The target was an XRE family transcriptional regulator.

Target sequence: MFLRSDVFHRLLHNKQMTLLDFMKEAHCSPLTLVKALSGKDVVQSSTRFRWAQALGCSVMDIFVTRWK

Starting binder: MSPEDRAAFDRVTRSAQEWLDEQDFTDLAYAVVLSPGDNEEPDRGLVTAMEEGSRVMRRRFPGVRPPLVSQAVEEAIVRVVSAVAEEVS

Predicted structure:
Amino acid sequence: MFLRSDVFHRLLHNKQMTLLDFMKEAHCSPLTLVKALSGKDVVQSSTRFRWAQALGCSVMDIFVTRWK
Amino acid sequence: MSPEDRAAFDRVTRSAQEWLDEQDFTDLAYAVVLSPGDNEEPDRGLVTAMEEGSRVMRRRFPGVRPPLVSQAVEEAIVRVVSAVAEEVS
């Protein structure tokens, strides 16, 4: 599943969270986060749940299945 | 986002992109894109760029809210990485 970057940034902006703040909340690496934001399918299923929890949303709010 | 915040965000993002070019950030962007995903070296460089870029841009834009400044720096970083990712694909 690919990160919905537009929704992700909107949620961060509404919470006044930076990516540094998000990484602390979600316990994720900068490399994984920046790759996901650049359009790579690099976020594992358990990690997707953790990212959604950090933003107070569901996985399907911020992740989408895409055909390449 | 309000029109004022959008305009400020865009100004800071542009300045941050110029600053990243001055730092030769493109070299790190290639390392990020080409990394297999378990290498810690790009992690430190990305955090450094975010933290140092935020510090520099806060000095350049003291009237802009600090979280918005940092978000604009991070947007600039993601844009450079995305451009490199597209180039090598």

Nothing here rests on measurement; the structures and the effects of the mutations were all predicted.

## Mutant 1: M50L

M50L was predicted to be very harmful. In the starting design, our first reference, M50 on binder helix 3 lay against target L19, L20 and M23; with leucine, the model found no reliable placement for the binder. The shorter, branched side chain may have covered that hydrophobic patch less well, at least in this background.

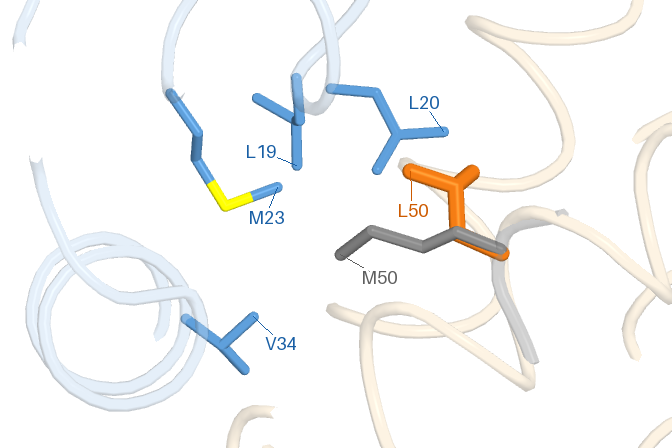
M50L overlaid on the reference pose, with the old side chain in gray, the new one in orange, and target L19, L20, M23 and V34 in blue. Only one of the repeated predictions is pictured each time, with dashes for its possible hydrogen bonds; the text goes by what most predictions agree on, which may be fewer bonds.

## Mutant 2: L46W+Q71G+E74D

L46W+Q71G+E74D came out far behind in the prediction. Binder L46 had rested on target P30 and V34, while Q71 and E74, on helix 4, had hydrogen-bonded to the target backbone. No convincing complex remained. Crowding by tryptophan or a helix loosened by glycine was plausible, but the three effects could not be separated.

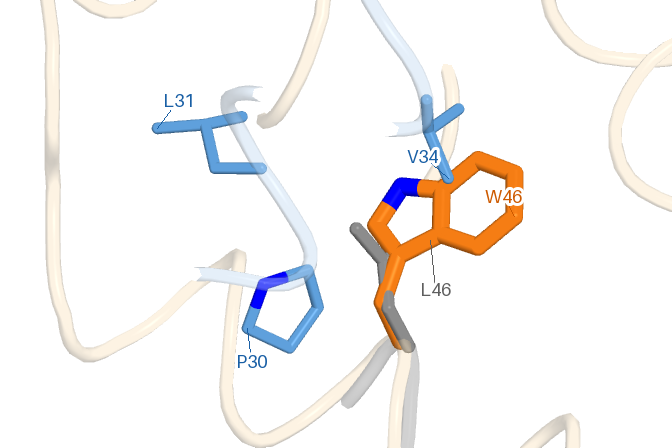
L46W overlaid on the reference pose, beside target P30, L31 and V34.

## Mutant 3: Q71W

The Q71W mutant was predicted to bind more tightly and became the reference. Glutamine had hydrogen-bonded to the backbone of target L12 and M17. Tryptophan kept the M17 bond and lay against target H13, Q16 and T18. Its broad ring apparently outweighed the losses, which included binder M1's packing against target H13 and binder R65's hydrogen bond to target Q16.

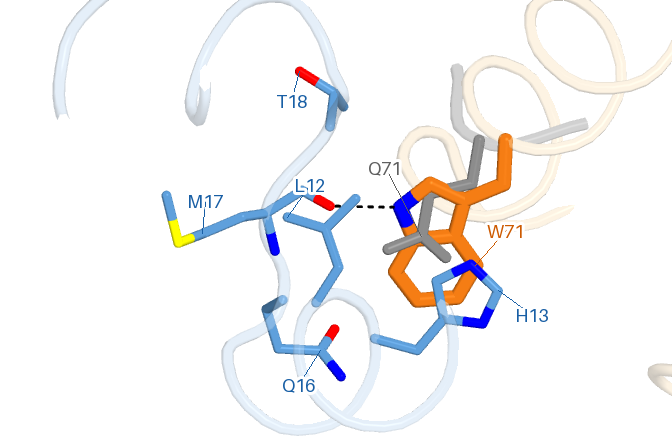
Q71W among target L12, H13, Q16, M17 and T18.

## Mutant 4: M1W+L46D+S82Y

The predicted effect of M1W+L46D+S82Y was strongly negative, and the docking became uncertain. Binder M1 had only grazed target H13, L46 had covered target P30 and V34, and S82 had met target S38. A carboxylate facing nonpolar side chains was a likely liability, though either new aromatic could have contributed.

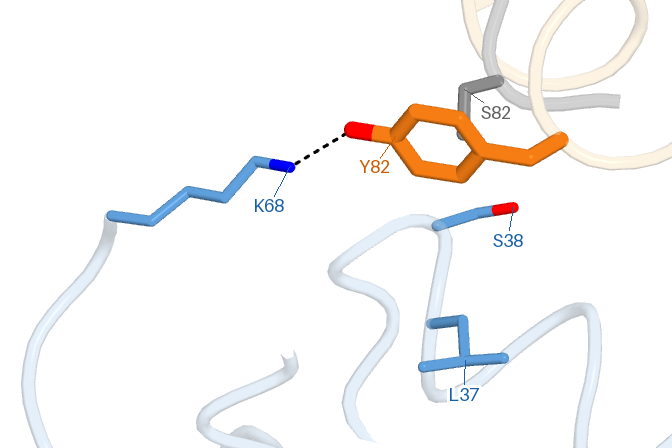
S82Y with target L37, S38 and K68.

## Mutant 5: M1F

M1F made the binder much less likely to bind, by the model. At the binder's N-terminus, phenylalanine settled against target H13, which methionine had hardly reached. That looked like a gain, so the contacts did not explain the result.

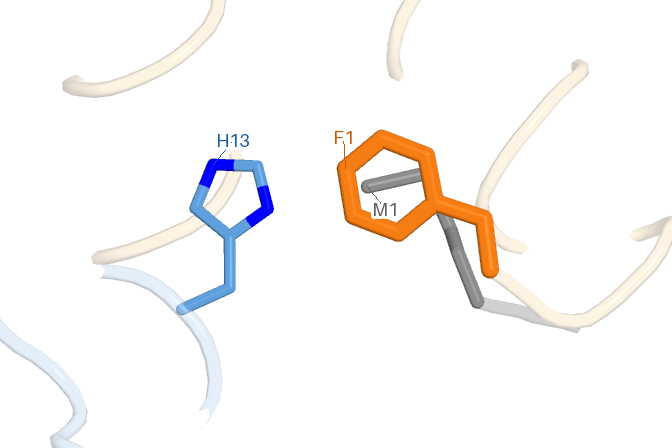
M1F beside target H13.

## Mutant 6: M1Q+R65D+V78F

M1Q+R65D+V78F was predicted to be very harmful, leaving no dependable binding mode. Binder loop residues M1 and R65 had merely brushed target H13 and Q16, respectively, whereas V78 on helix 4 had sat against target L37. Phenylalanine may have been too large there, although the charge reversal and the loss of M1 were also suspects.

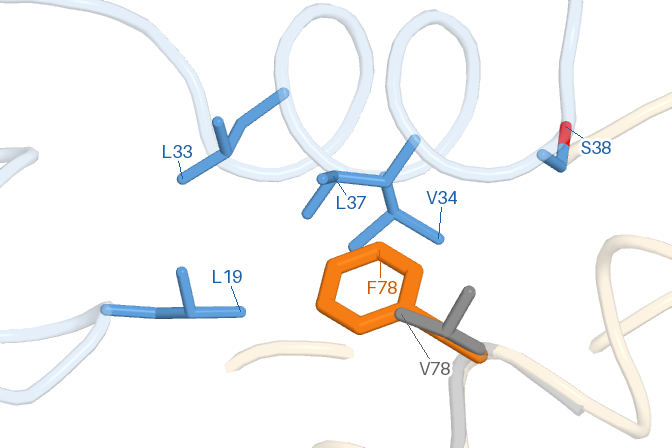
V78F overlaid on the reference pose, near target L19, L33, V34, L37 and S38.

## Mutant 7: E74D

E74D was predicted to be harmless, but brought no gain and was not kept. Aspartate gave up the contact with target T18 while still touching target L19 and hydrogen-bonding to its backbone. That bond seemed to matter more than side-chain length, which pointed suspicion in mutant 2 toward the other two mutations.

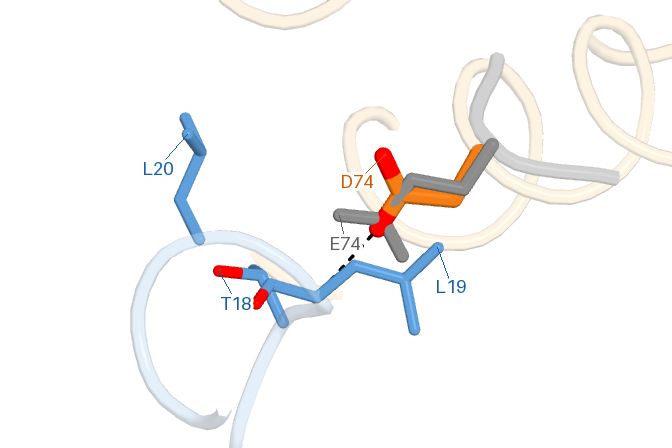
E74D with target T18, L19 and L20.

## Mutant 8: S35E

With S35E, the binder was predicted to bind far more weakly. This loop position touched target L31 and made a backbone hydrogen bond to target K35 both before and after, so the contacts offered no explanation. The loop may simply have accommodated a small, neutral residue better.

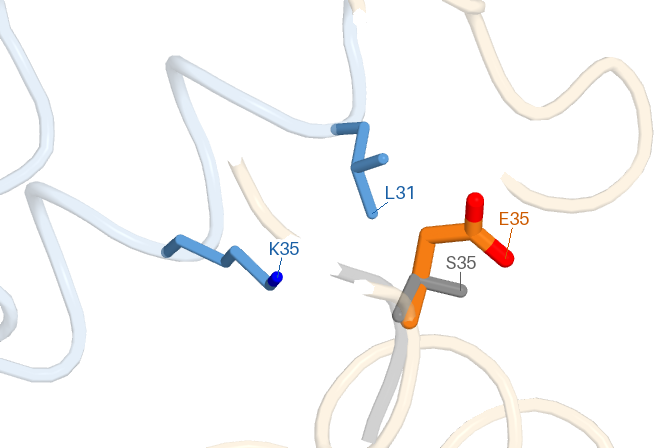
S35E beside target L31 and K35.

## Mutant 9: N39S

N39S came out about level in the prediction, and the reference stood. Neither asparagine nor serine at this binder loop position made a persistent contact with the target, consistent with a mild polar swap outside the main interface.

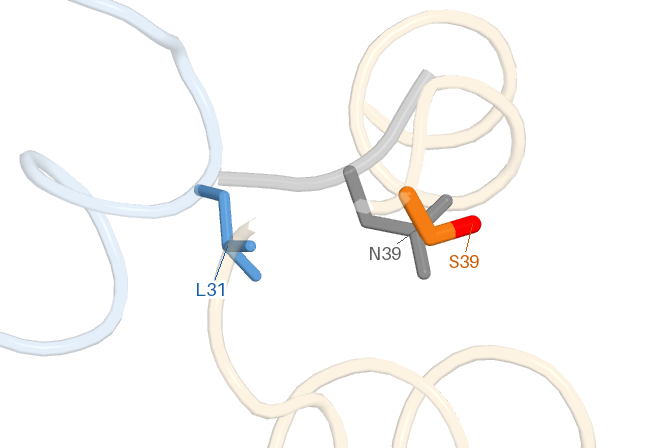
N39S shown with target L31.

## Mutant 10: S70E

S70E had a strongly negative predicted effect. Serine on binder helix 4 had nestled against target T18, which glutamate scarcely touched. The binder shifted, losing the contacts of its W71 with target Q16 and its S82 with target S38. A long, charged side chain probably could not fit here without displacing the helix.

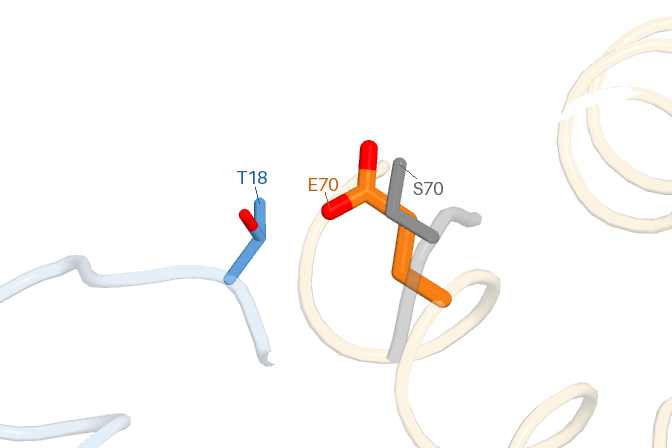
S70E beside target T18.

## Mutant 11: S70M+V78A+V81A

S70M+V78A+V81A fell far behind in the prediction, and the binder could not be placed with confidence. These helix 4 positions had met target T18, L37 and V34, respectively. Trimming both valines presumably removed useful hydrophobic surface, though the larger residue at 70 may have added to the damage.

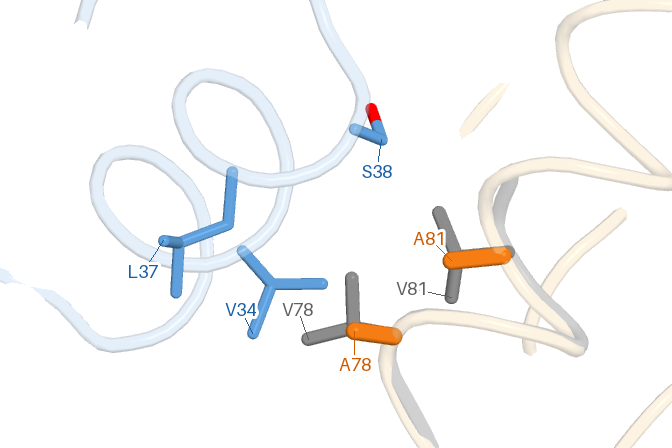
V78A+V81A overlaid on the reference pose, with target V34, L37 and S38.

## Mutant 12: M50L+E51Q+P67L

M50L+E51Q+P67L came out ahead in the prediction and became the reference, with Q71W retained. Binder L67 leaned on target Q16, which proline had only skimmed. Binder L50 kept target L20 but lost M23, position 51 stayed at the fringe of target L20, and binder W71 lost its contact with target T18.

Since M50L alone had been very harmful in the starting design, its effect seemed to depend on context. Better packing at 67 was a plausible source of the gain, but no mutant isolated it.

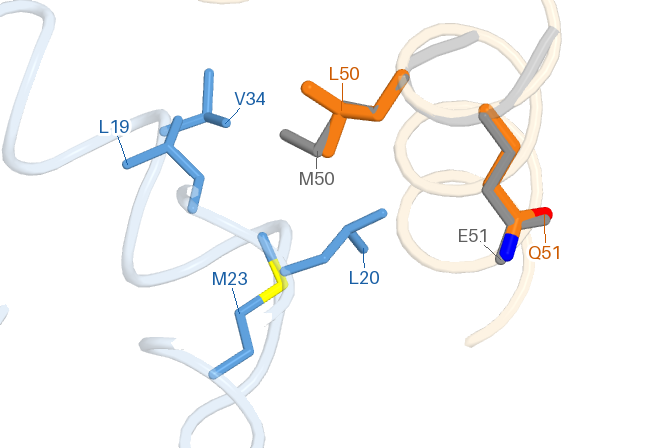
M50L+E51Q with target L19, L20, M23 and V34.

## Mutant 13: V47Y+E74K+S82L

By the model, V47Y+E74K+S82L was much less likely to bind, and no trustworthy complex emerged. Binder V47 had fitted against target L20 and P30, and S82 against target S38, so bulkier residues may have crowded both sites. Lysine also could not accept a hydrogen bond from the target L19 backbone, as E74 presumably had. Any of these could have been responsible.

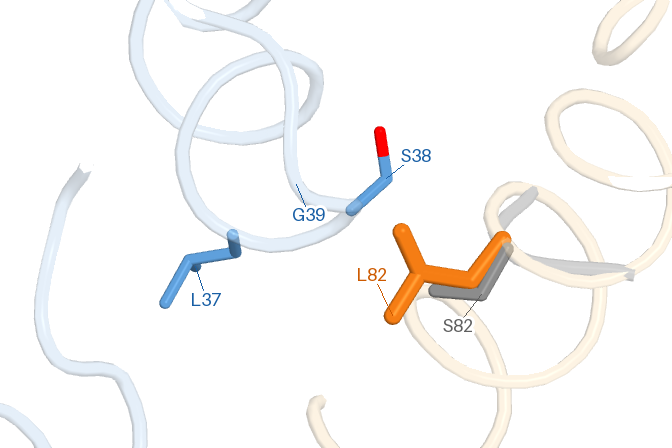
S82L overlaid on the reference pose, near target L37, S38 and G39.

## Mutant 14: N39D+D43E+E74I

N39D+D43E+E74I was predicted to be very harmful, with no well-defined docking. Binder N39 had been peripheral, but D43 and E74 had hydrogen-bonded to the backbone of target L31 and L19, respectively. Isoleucine's side chain could make no such bond, and lengthening D43 may have misplaced its carboxylate; their shares of the loss were unknown.

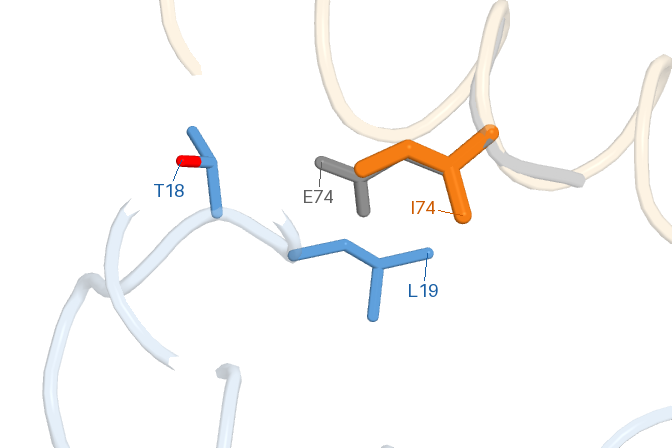
E74I overlaid on the reference pose, beside target T18 and L19.

## Mutant 15: S35D+D43N+W71F

The S35D+D43N+W71F mutant was predicted to bind far more weakly. Binder N43 preserved aspartate's contacts, though not its charge. Binder D35 kept the backbone bond to target K35 but left L31, and V47 lost target L20. Binder F71 touched target H13 and M17 but lost Q16 and, lacking tryptophan's ring NH, the M17 hydrogen bond. Several losses may have added up.

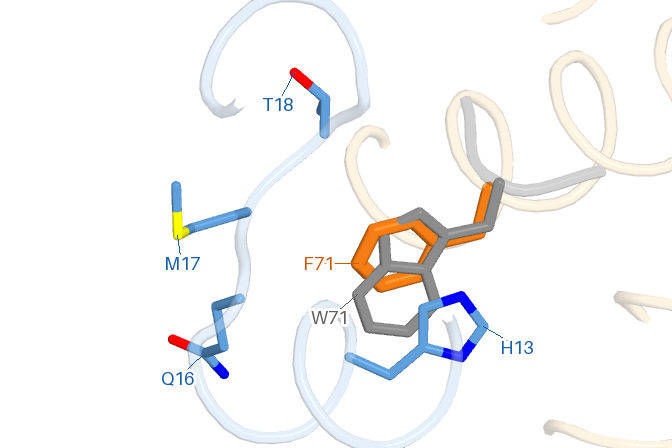
W71F among target H13, Q16, M17 and T18.

## Mutant 16: V33Y

V33Y came out far behind in the prediction. Valine on binder helix 2 had only brushed target K35; tyrosine lay against target K40 and made a backbone hydrogen bond to it. Meanwhile, binder V47 and S82 lost target L20 and S38, suggesting that the new contact came at the expense of the established interface.

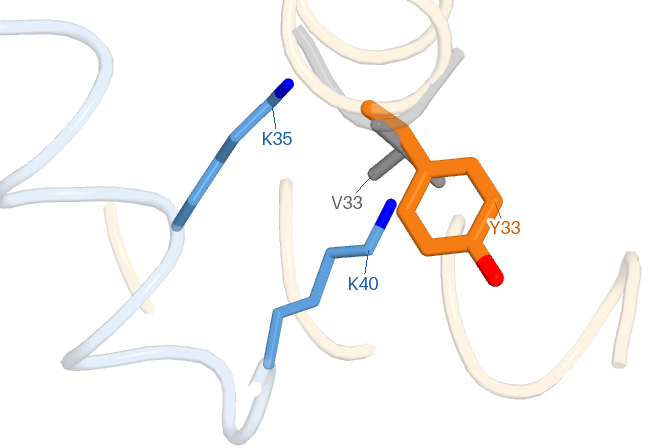
V33Y with target K35 and K40.

## Mutant 17: E74D

Tried on the newer reference, E74D was again predicted to be harmless and was not carried forward. Aspartate held the packing and backbone bond at target L19 but released target T18, which binder W71 picked up. Either acid appeared to serve.

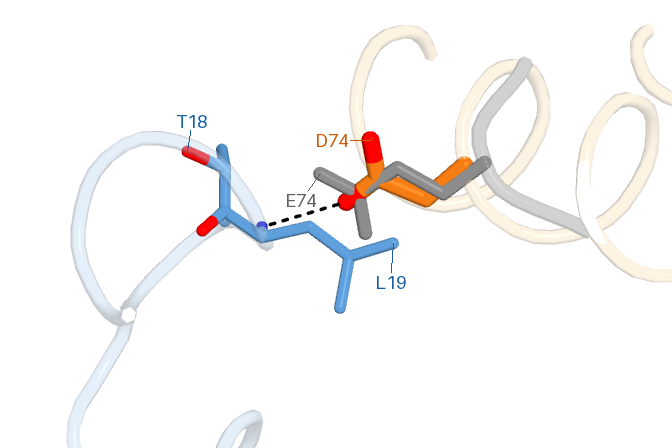
E74D beside target T18 and L19.

## Mutant 18: D24R+N39S+W71Q

The predicted effect of D24R+N39S+W71Q was negative. Binder loop positions 24 and 39 had little or no target contact before or after. Glutamine at 71 hydrogen-bonded to target H13 but lost tryptophan's packing against H13 and Q16 and its bond to M17. Given mutants 3 and 9, this reversion was the likeliest cause, although D24R was never tested alone.

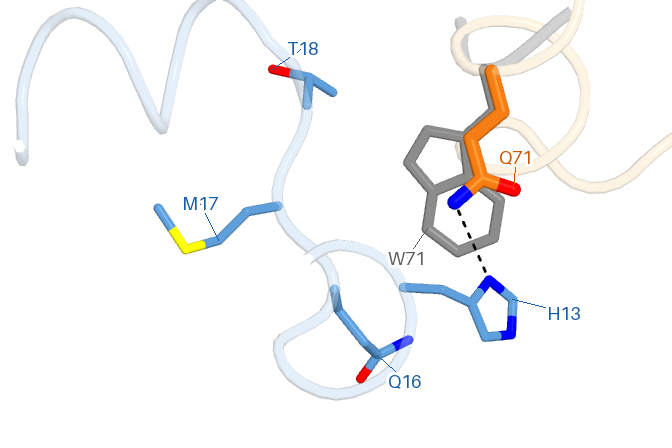
W71Q among target H13, Q16, M17 and T18.

## Mutant 19: L46F+V47I+S70V

L46F+V47I+S70V left the binder much less likely to bind, by the model. On helix 3, F46 kept target V34 but lost P30, while I47 kept target P30 but lost L20. Binder V70 and V32 gained packing against target T18 and K35, respectively, and S35 lost target L31. The larger side chains may have disturbed a close fit, though none could be blamed individually.

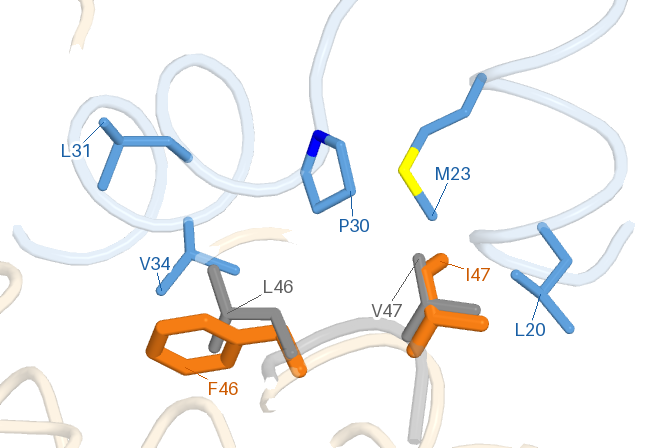
L46F+V47I with target L20, M23, P30, L31 and V34.

## The final design and what the target wants

The best design was mutant 12, carrying M50L+E51Q+P67L+Q71W. It came out far ahead of the start in the prediction, with a confidently modelled interface.

Final sequence: MSPEDRAAFDRVTRSAQEWLDEQDFTDLAYAVVLSPGDNEEPDRGLVTALQEGSRVMRRRFPGVRPLLVSWAVEEAIVRVVSAVAEEVS

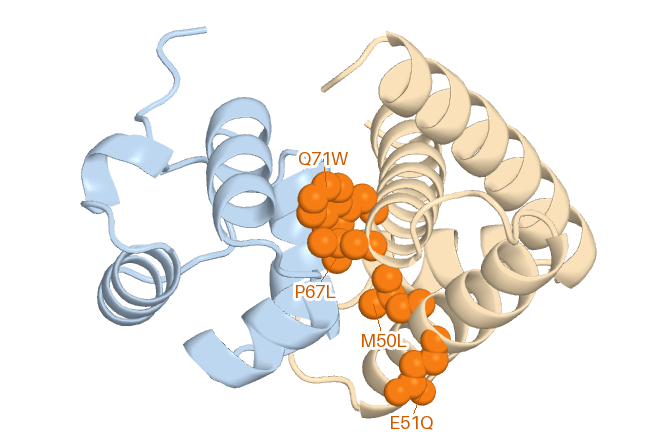
The final complex, with the target in pale blue, the binder in pale orange, and the side chains of M50L+E51Q+P67L+Q71W as orange spheres.

The predictions favored a closely fitted aliphatic surface on binder helices 3 and 4: L46, V47 and L50 against target L20, P30 and V34, with V78 and V81 against target L37 and V34. Binder V32 and S35 covered target L31. Leucine at 50 was favored only alongside Q51, L67 and W71, with L67 reaching target Q16.

The clearest single gain was tryptophan at binder position 71, which combined a broad ring against target H13 and Q16 with a hydrogen bond to the M17 backbone. Two binder acids also bonded to the target backbone: D43 at L31, and either glutamate or aspartate at position 74 at L19.

The predictions disfavored glutamate in place of the small serines at binder positions 35 and 70, and aromatics at peripheral positions 1 and 33, even when these added contacts. On the weaker evidence of combined mutations, they also argued against enlarging 46, 47, 78 or 82, charging 46, trimming 78 and 81, or removing either acid. Overall, they favored keeping the backbone hydrogen bonds and a snug, medium-sized hydrophobic face, with the large ring reserved for position 71.